Fitting a nanobody to the strand edge of a glutaredoxin

The edge of a β-sheet poses a mixed chemical problem. Its backbone offers hydrogen bonds to any loop that can line up alongside it, but the side chains around it may be oily, acidic or basic within a short distance, and a binder must accommodate them all while displacing water. The target here, a glutaredoxin from Actinomycetes, presents such a strand beside a helix. All the structures and binding outcomes that follow are computed, with no affinity measurements behind them.

Target sequence: MTSSPITGTTTATITLVVSSGCHFCRDAQDALEEIGHDFPIQVRSIDLRSREGLRLAQQFRASMSPLVLVDGQFLSAGRLPRGKLRAVLSARAAQARTAS

Starting nanobody: QVQLVESGGGLVQAGGSLRLSCAASGRLILIQAIGWFRQAPGKEREFVAAIFWIDGSTYYADSVKGRFTISRDNAKNTVYLQMNSLKPEDTAVYYCAAQLIYEESDDPEDYDYWGQGTQVTVSS

Predicted starting complex, target first:
Amino acid sequence: MTSSPITGTTTATITLVVSSGCHFCRDAQDALEEIGHDFPIQVRSIDLRSREGLRLAQQFRASMSPLVLVDGQFLSAGRLPRGKLRAVLSARAAQARTAS
Amino acid sequence: QVQLVESGGGLVQAGGSLRLSCAASGRLILIQAIGWFRQAPGKEREFVAAIFWIDGSTYYADSVKGRFTISRDNAKNTVYLQMNSLKPEDTAVYYCAAQLIYEESDDPEDYDYWGQGTQVTVSS
């Protein structure tokens, strides 16, 4: 376990709903490893066939894997958008600083 | 992409204690759980214990409940199996394994990466 790269922020939970044979799931894992060096994140990987995975895919009408959530809010379905994720995490960190 | 290295095996007398370590390296942010399995000669690999990353919950096979404790070092990427009150029946090669997709499972097929194993021998 390493210290947070950005002081004053809490760890964001990234939920990754994956399926077998998922072409973009490895790319998503690569992206999360890279981004995790810069932002405090915790990754929760759920099988699409599980009760929770099915519920989330239905809730967000996800037609492609992986489904990616940040703190329970929809980010993407399919290839993980690195720039969008970094922007969301940066905005989250900025909001935490102003709210305190 | 995850590497697991077990250590701490050896020879111990019945009633003794031993602590196994599983050091994880590589793409650690993706790990959902670390489990321990064991395999005695001529037998199938069997589940021993697991610890889940996100909430720290633990699960044990009935044969080891009350004697074995699985734990995780908060500062390190290492999982321990503390084995107390050891019996000759505990003799086996012990493997640690990593799960990259969350699932409460004692099935080896649900674990994605495996260590090479460490021998534990309990003499009478």

Residues are numbered sequentially along each chain, not by an antibody scheme. The target's strand runs from I41 to D47, and the neighboring helix carries Q29 and E33. The nanobody's CDR1 loop bridges helix and strand, CDR2 lies against target Q42 and R44, and CDR3 follows the strand toward target D47. Every substitution is in the nanobody, and each design is built on and compared with the reference, the best design so far, which is initially the starting sequence.

Design 1 combines G26L, R27H, I101V and Y102A. G26 has no lasting contact, while R27 forms salt bridges with target D30 and E33. In CDR3, I101 rests against target V18 and D47, and Y102 pairs its backbone with target S45. The variant is predicted to bind more weakly. It has no reliable placement on the target, so the cause is uncertain, although a mostly neutral histidine would be a poor stand-in for arginine beside two acids.

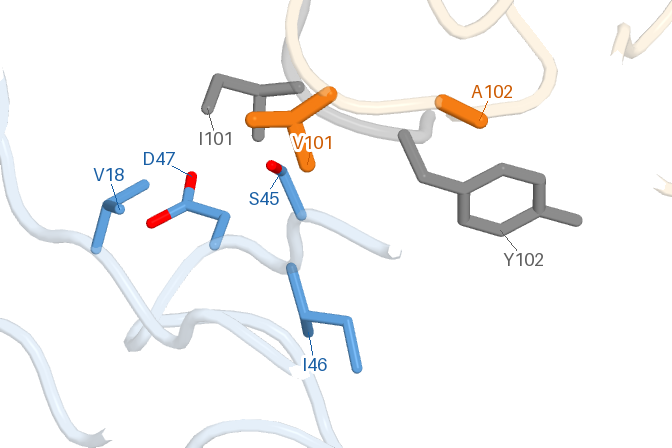
I101V and Y102A, overlaid on the earlier pose near target V18 and S45 to D47, with old side chains gray, new ones orange and target residues blue. Throughout, dashed lines are the polar contacts of just the one model drawn; some don't hold up in repeat predictions, and the text doesn't count them.

Design 2 makes R27T, I29V, I101V and Y102F. It alters three of the same sites, along with I29, which nestles against target E33, I41 and V43. By the model, binding becomes less likely, and again the pose is uncertain. Both designs give up R27, but they also share I101V and replace Y102, so the arginine is only one suspect.

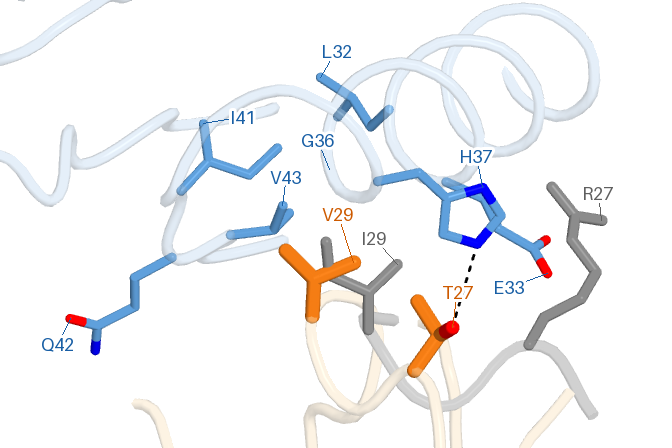
I29V and R27T near target E33, I41 and V43.

Design 3 reverses two charges with D55K and E103K. D55, in CDR2, makes no persistent contact, and E103, in CDR3, sits close to the like charge of target D47. The modelled interface improves, and this design becomes the reference. Neither lysine holds a steady contact here, while I101 gains target S45 and I54 loses target Q42. Relief of the repulsion from D47 is a plausible explanation, though the two substitutions are not separated.

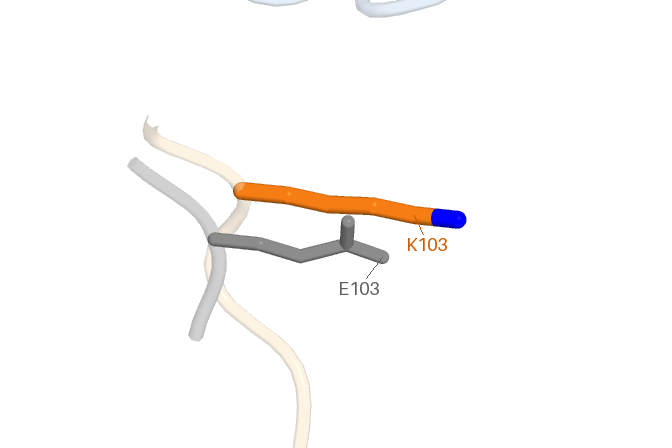
E103K, with no target residue close enough to be drawn.

Design 4 introduces I29L, F52E, L100K and D110S. I29 occupies the patch between helix and strand, L100 grazes target S45, and the other two have no stable contact. The result is expected to be a stronger binder, and all four substitutions are carried forward. L29 keeps the isoleucine's partners, K100 brushes target Q29 and S45, and E52 and S110 stay out of contact. Nearby, L30 gains target V43 and I54 recovers target Q42, although R27 loses its salt bridge to target D30 and K55 now lies near the like charge of target R44. A better seating of CDR1 may outweigh these costs.

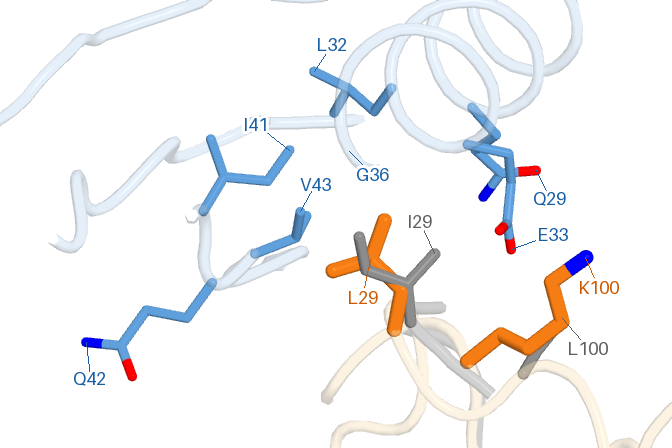
I29L and L100K with target Q29, E33, I41 and V43.

Design 5 carries L29S and I54N. L29 covers target E33, I41 and V43, and I54 lies across target Q42, V43 and R44. The modelled interface deteriorates sharply. S29 loses hold of the target, N54 only skims Q42 and R44, and L30 slips off target Q29 and V43. A new salt bridge from E52 to target R44 does not compensate. The small polar side chains probably leave too much nonpolar surface uncovered.

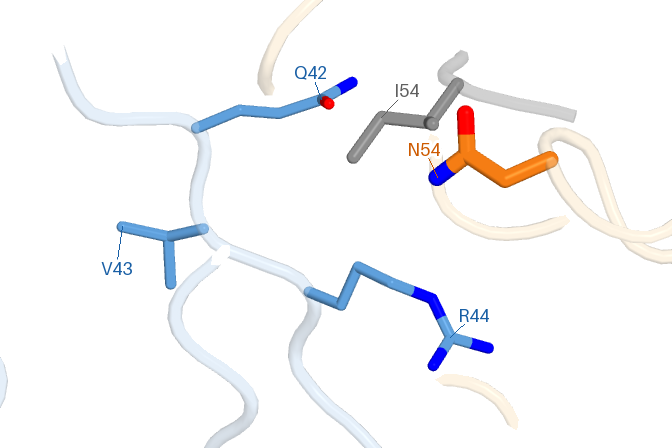
I54N beside target Q42, V43 and R44.

Design 6 tries L29Y and I101R, replacing the same leucine and an isoleucine that now touches target V18 and S45 to D47. Predicted binding is about unchanged, and the reference stays. Y29 trades the leucine's packing for a hydrogen bond to target E33. R101 still meets V18 and D47 and adds a hydrogen bond to the backbone of target S19. L30 again loses contacts, while E52 pairs with target R44. These large side chains seem able to repay lost packing with polar interactions.

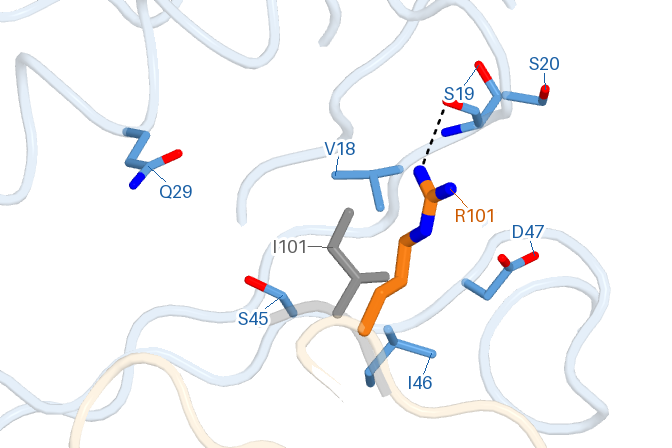
I101R among target V18, S19 and S45 to D47.

Design 7 consists of L29I, K100L, Y102F and K103E. In the reference, L29 fills its patch, K100 makes only light contact, Y102 pairs with the backbone of target S45 and D47, and K103 leans on D47 near target R49. The variant is predicted to bind far more weakly and has no dependable pose. Returning an acid to the neighborhood of D47 may contribute, but any of the four could be involved.

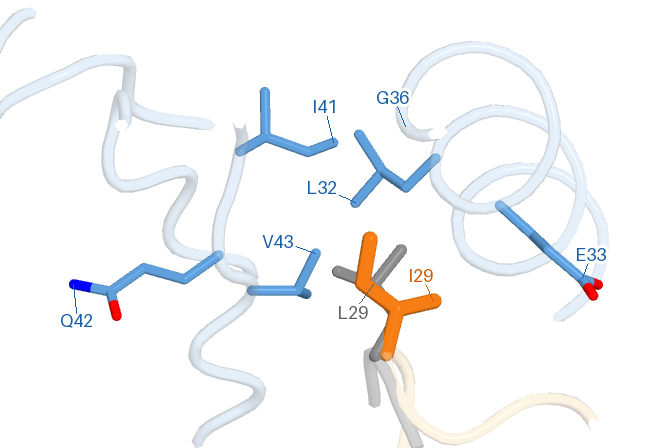
L29I near target L32, E33, I41 and V43.

Design 8 pairs L29I with K55D, changing the leucine against target I41 and V43 and the lysine near target R44. It is expected to be a weaker binder. I29 keeps the same partners and D55 makes just a glancing contact with R44, so the contacts do not explain the loss. The two isomers branch at different carbons, and leucine may fit slightly more closely.

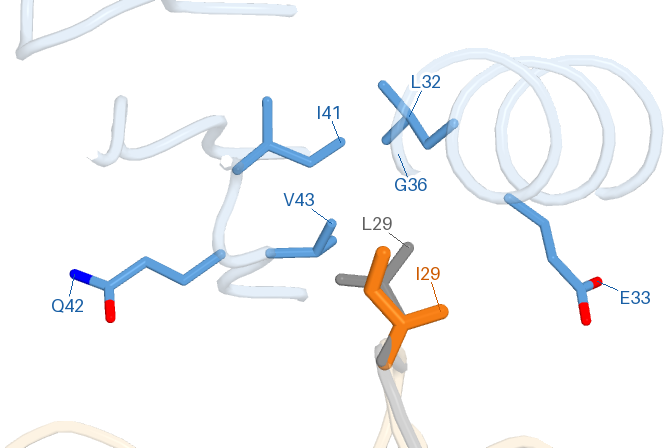
L29I against target E33, I41 and V43, with L32 nearby.

Design 9 makes Q32P and Y102L. Both old residues engage the strand's backbone, Q32 of CDR1 at target V43 and S45, and Y102 at target S45 and D47. By the model, the variant is much less likely to bind, and no convincing pose emerges. Proline has neither a side-chain amide nor a backbone NH, and it restricts the loop, which makes it a likely cause.

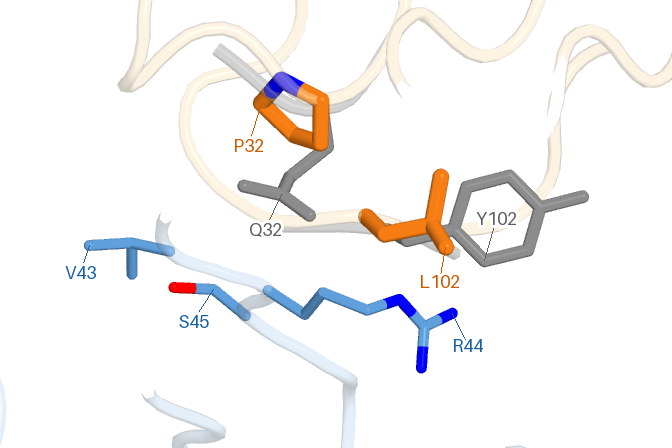
Q32P and Y102L, overlaid on the earlier pose beside target V43, R44 and S45.

Design 10 combines L30S and I54N. L30 touches target Q29, E33 and V43, and I54 covers target Q42 to R44. The modelled interface deteriorates severely, leaving the nanobody's position in doubt. As in design 5, two aliphatic residues become polar, and less buried nonpolar surface is a reasonable explanation. I54N occurs in both but never alone.

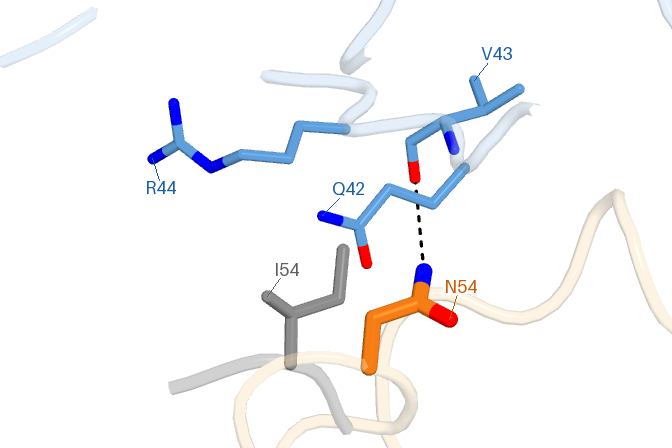
I54N near target Q42 to R44.

Design 11 introduces I101V and Y102L. I101 sits against target V18 and S45 to D47, and Y102 supplies the backbone pairing. This design is predicted to bind more tightly and becomes the reference. V101 retains all the isoleucine's partners, and L102 keeps the hydrogen bonds while adding contact with target I46. K103 is also no longer close to target R49. The pairing evidently does not need an aromatic ring, and leucine may suit the aliphatic I46 better. Both substitutions appeared earlier in weaker designs, a reminder that a combined result cannot be assigned to each part. Suspicion in design 9 now falls more firmly on proline.

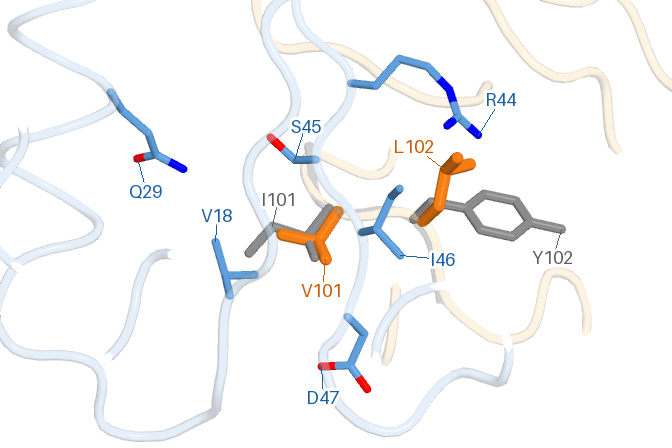
I101V and Y102L along target R44 to D47, with V18 nearby.

Design 12 carries L30I, I54L, V101T and L102Y. L30 spans target Q29, E33 and V43, I54 touches target Q42, and V101 and L102 lie along the strand. It is expected to be a much weaker binder. I30 loses steady contact, T101 loses target S45, and Y102 keeps its backbone bonds but loses target I46. L54 and E52 both gain target R44. The losses suggest that side-chain shape matters even when substitutions look conservative.

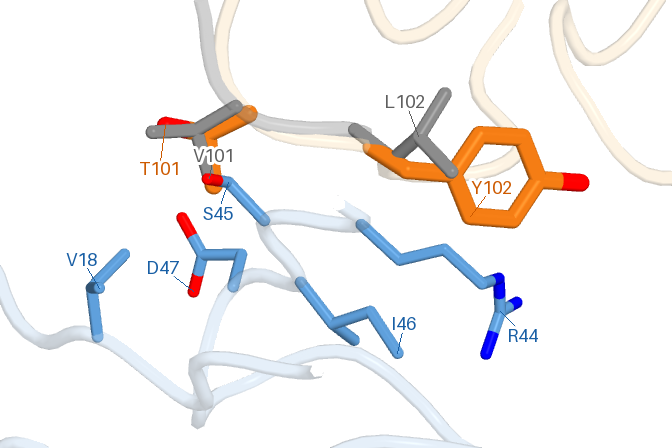
V101T and L102Y with target V18 and R44 to D47.

Design 13 tries K55D and L102M. K55 lies near target R44, and L102 touches target I46 and pairs with S45 and D47. The model finds no appreciable change, so neither substitution is kept. D55 forms a salt bridge with R44 and L29 gains target L32, but M102 retains only the pairing with S45. Gains and losses may cancel, and an exposed salt bridge may be worth little, since design 8 also showed no benefit with K55D.

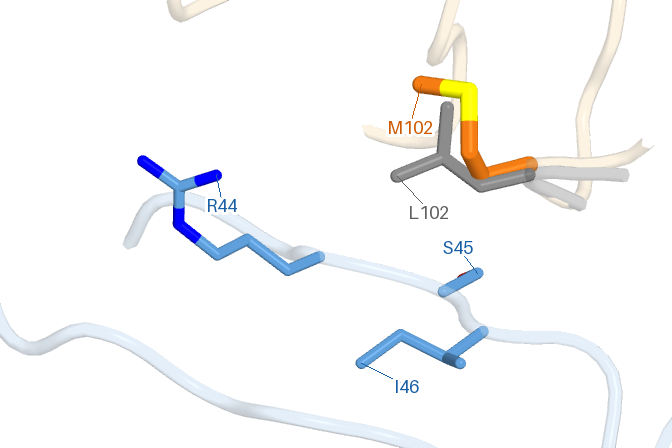
L102M beside target R44, S45 and I46.

Design 14 makes L30R, Q32R, V101Q and L102K. The first two residues hold CDR1 against the helix and strand, and the other two hold CDR3 against target V18 and S45 to D47. Binding is predicted to be far weaker, with no trustworthy pose. Fitting four long polar side chains into close-packed sites probably costs too much in crowding and lost hydration.

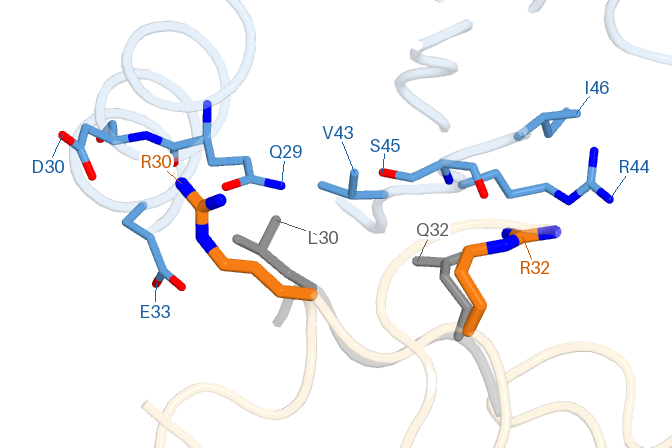
Q32R and L30R, overlaid on the earlier pose near target Q29, E33 and V43 to S45.

Design 15 pairs R27Y with V101I. R27 forms a salt bridge with target E33, and V101 contacts target V18 and the strand. The modelled interface deteriorates. Y27 hydrogen-bonds to the backbone of E33 and reaches target H37, while I101 has the same partners as valine. The lost charge pair is the most visible explanation, although the extra carbon at 101 could also count.

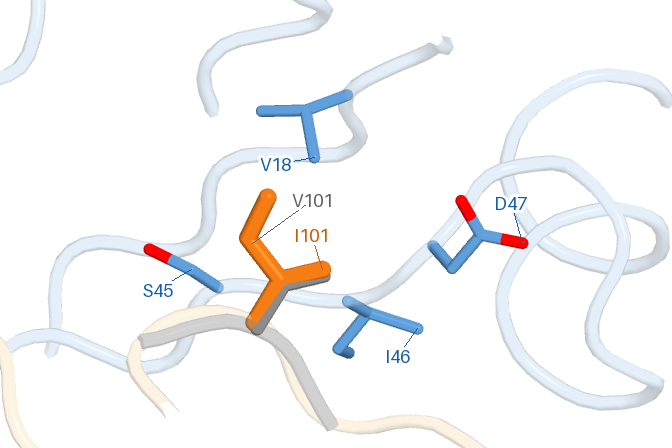
V101I against target V18 and S45 to D47.

Design 16 consists of R27E, L29F, I54L and K100E. R27 and L29 both meet target E33, I54 touches target Q42, and K100 now hydrogen-bonds to target Q29. By the model, binding is far less likely, and the pose is unresolved. Two new acids facing an acidic helix would be expected to repel it, though the other substitutions may share the blame.

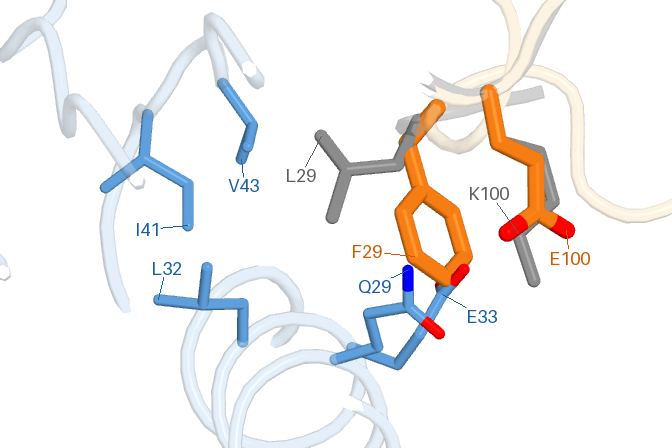
L29F and K100E, overlaid on the earlier pose near target Q29, E33, I41 and V43.

Design 17 introduces Q32N and Q99R. Q32 hydrogen-bonds to the backbone of target V43 and S45, while Q99, in CDR3, has no regular contact. The variant is expected to be a stronger binder and becomes the reference. N32 keeps the bond to V43 and its contact with target R44 but gives up S45, and R99 stays clear. E52 forms a salt bridge with R44, L102 also reaches R44, and E104 meets target S50. The shorter amide may let the loops settle closer, or R99 may act indirectly.

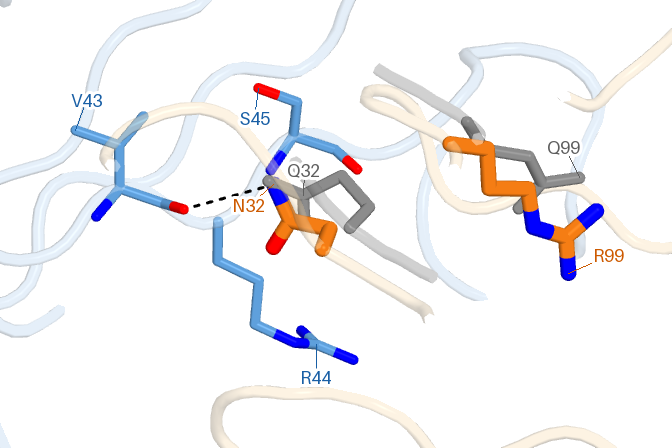
Q32N and Q99R with target V43, R44 and S45.

Design 18 carries N32D and E104R. N32 bonds to the backbone of target V43, and E104 touches target S50 and forms a salt bridge with target R51. The variant is predicted to bind much more weakly. The pose shifts, leaving D32 in faint contact with target R44 and S45, and R104 hydrogen-bonded to S45. R27 gains target H37, but L29 loses target E33 and V43, and E52 loses R44. Aspartate lacks the amide's hydrogen-bond donor and arginine would repel R51, so either could dislodge the nanobody.

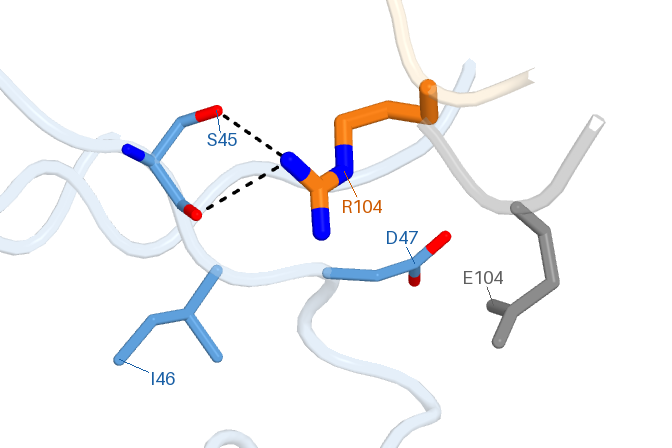
E104R near target S45, I46 and D47, with the old binder overlaid on the new pose.

Design 17 is therefore the best overall, with a confidently modelled interface and far stronger predicted binding than the start. It carries I29L, Q32N, F52E, D55K, Q99R, L100K, I101V, Y102L, E103K and D110S.

Final nanobody: QVQLVESGGGLVQAGGSLRLSCAASGRLLLINAIGWFRQAPGKEREFVAAIEWIKGSTYYADSVKGRFTISRDNAKNTVYLQMNSLKPEDTAVYYCAARKVLKESDDPESYDYWGQGTQVTVSS

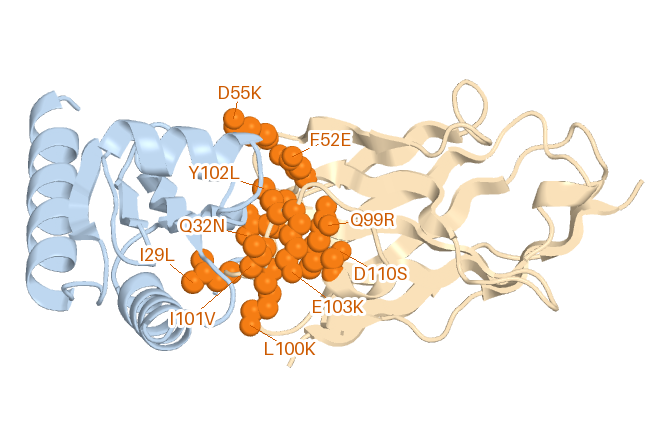
The final complex, with the target pale blue, the nanobody pale orange and side chains that differ from the start shown as orange spheres.

For this target, the predictions favor backbone pairing along the strand, supported by aliphatic side chains. In CDR3, that means valine at 101 against target V18, and leucine at 102, touching target I46 while its backbone bonds to S45 and D47. In CDR1, it means leucines at 29 and 30 over the patch around target V43, and a neutral amide at 32 to bond with the strand. I54 of CDR2 covers target Q42 and R44. Around this core, the favored charges are R27 opposite target E33, E52 opposite target R44, E104 opposite target R51, and lysine in place of an acid at 103, near target D47.

The modelled results argue against small polar residues at 29, 30 and 54, proline or a charge at 32, loss of R27, and reversal of the charge at 104. Large polar residues at 29 and 101 can be tolerated when they find hydrogen bonds, but bring no predicted gain. Since every design changes several residues together, these preferences are inferences from combinations.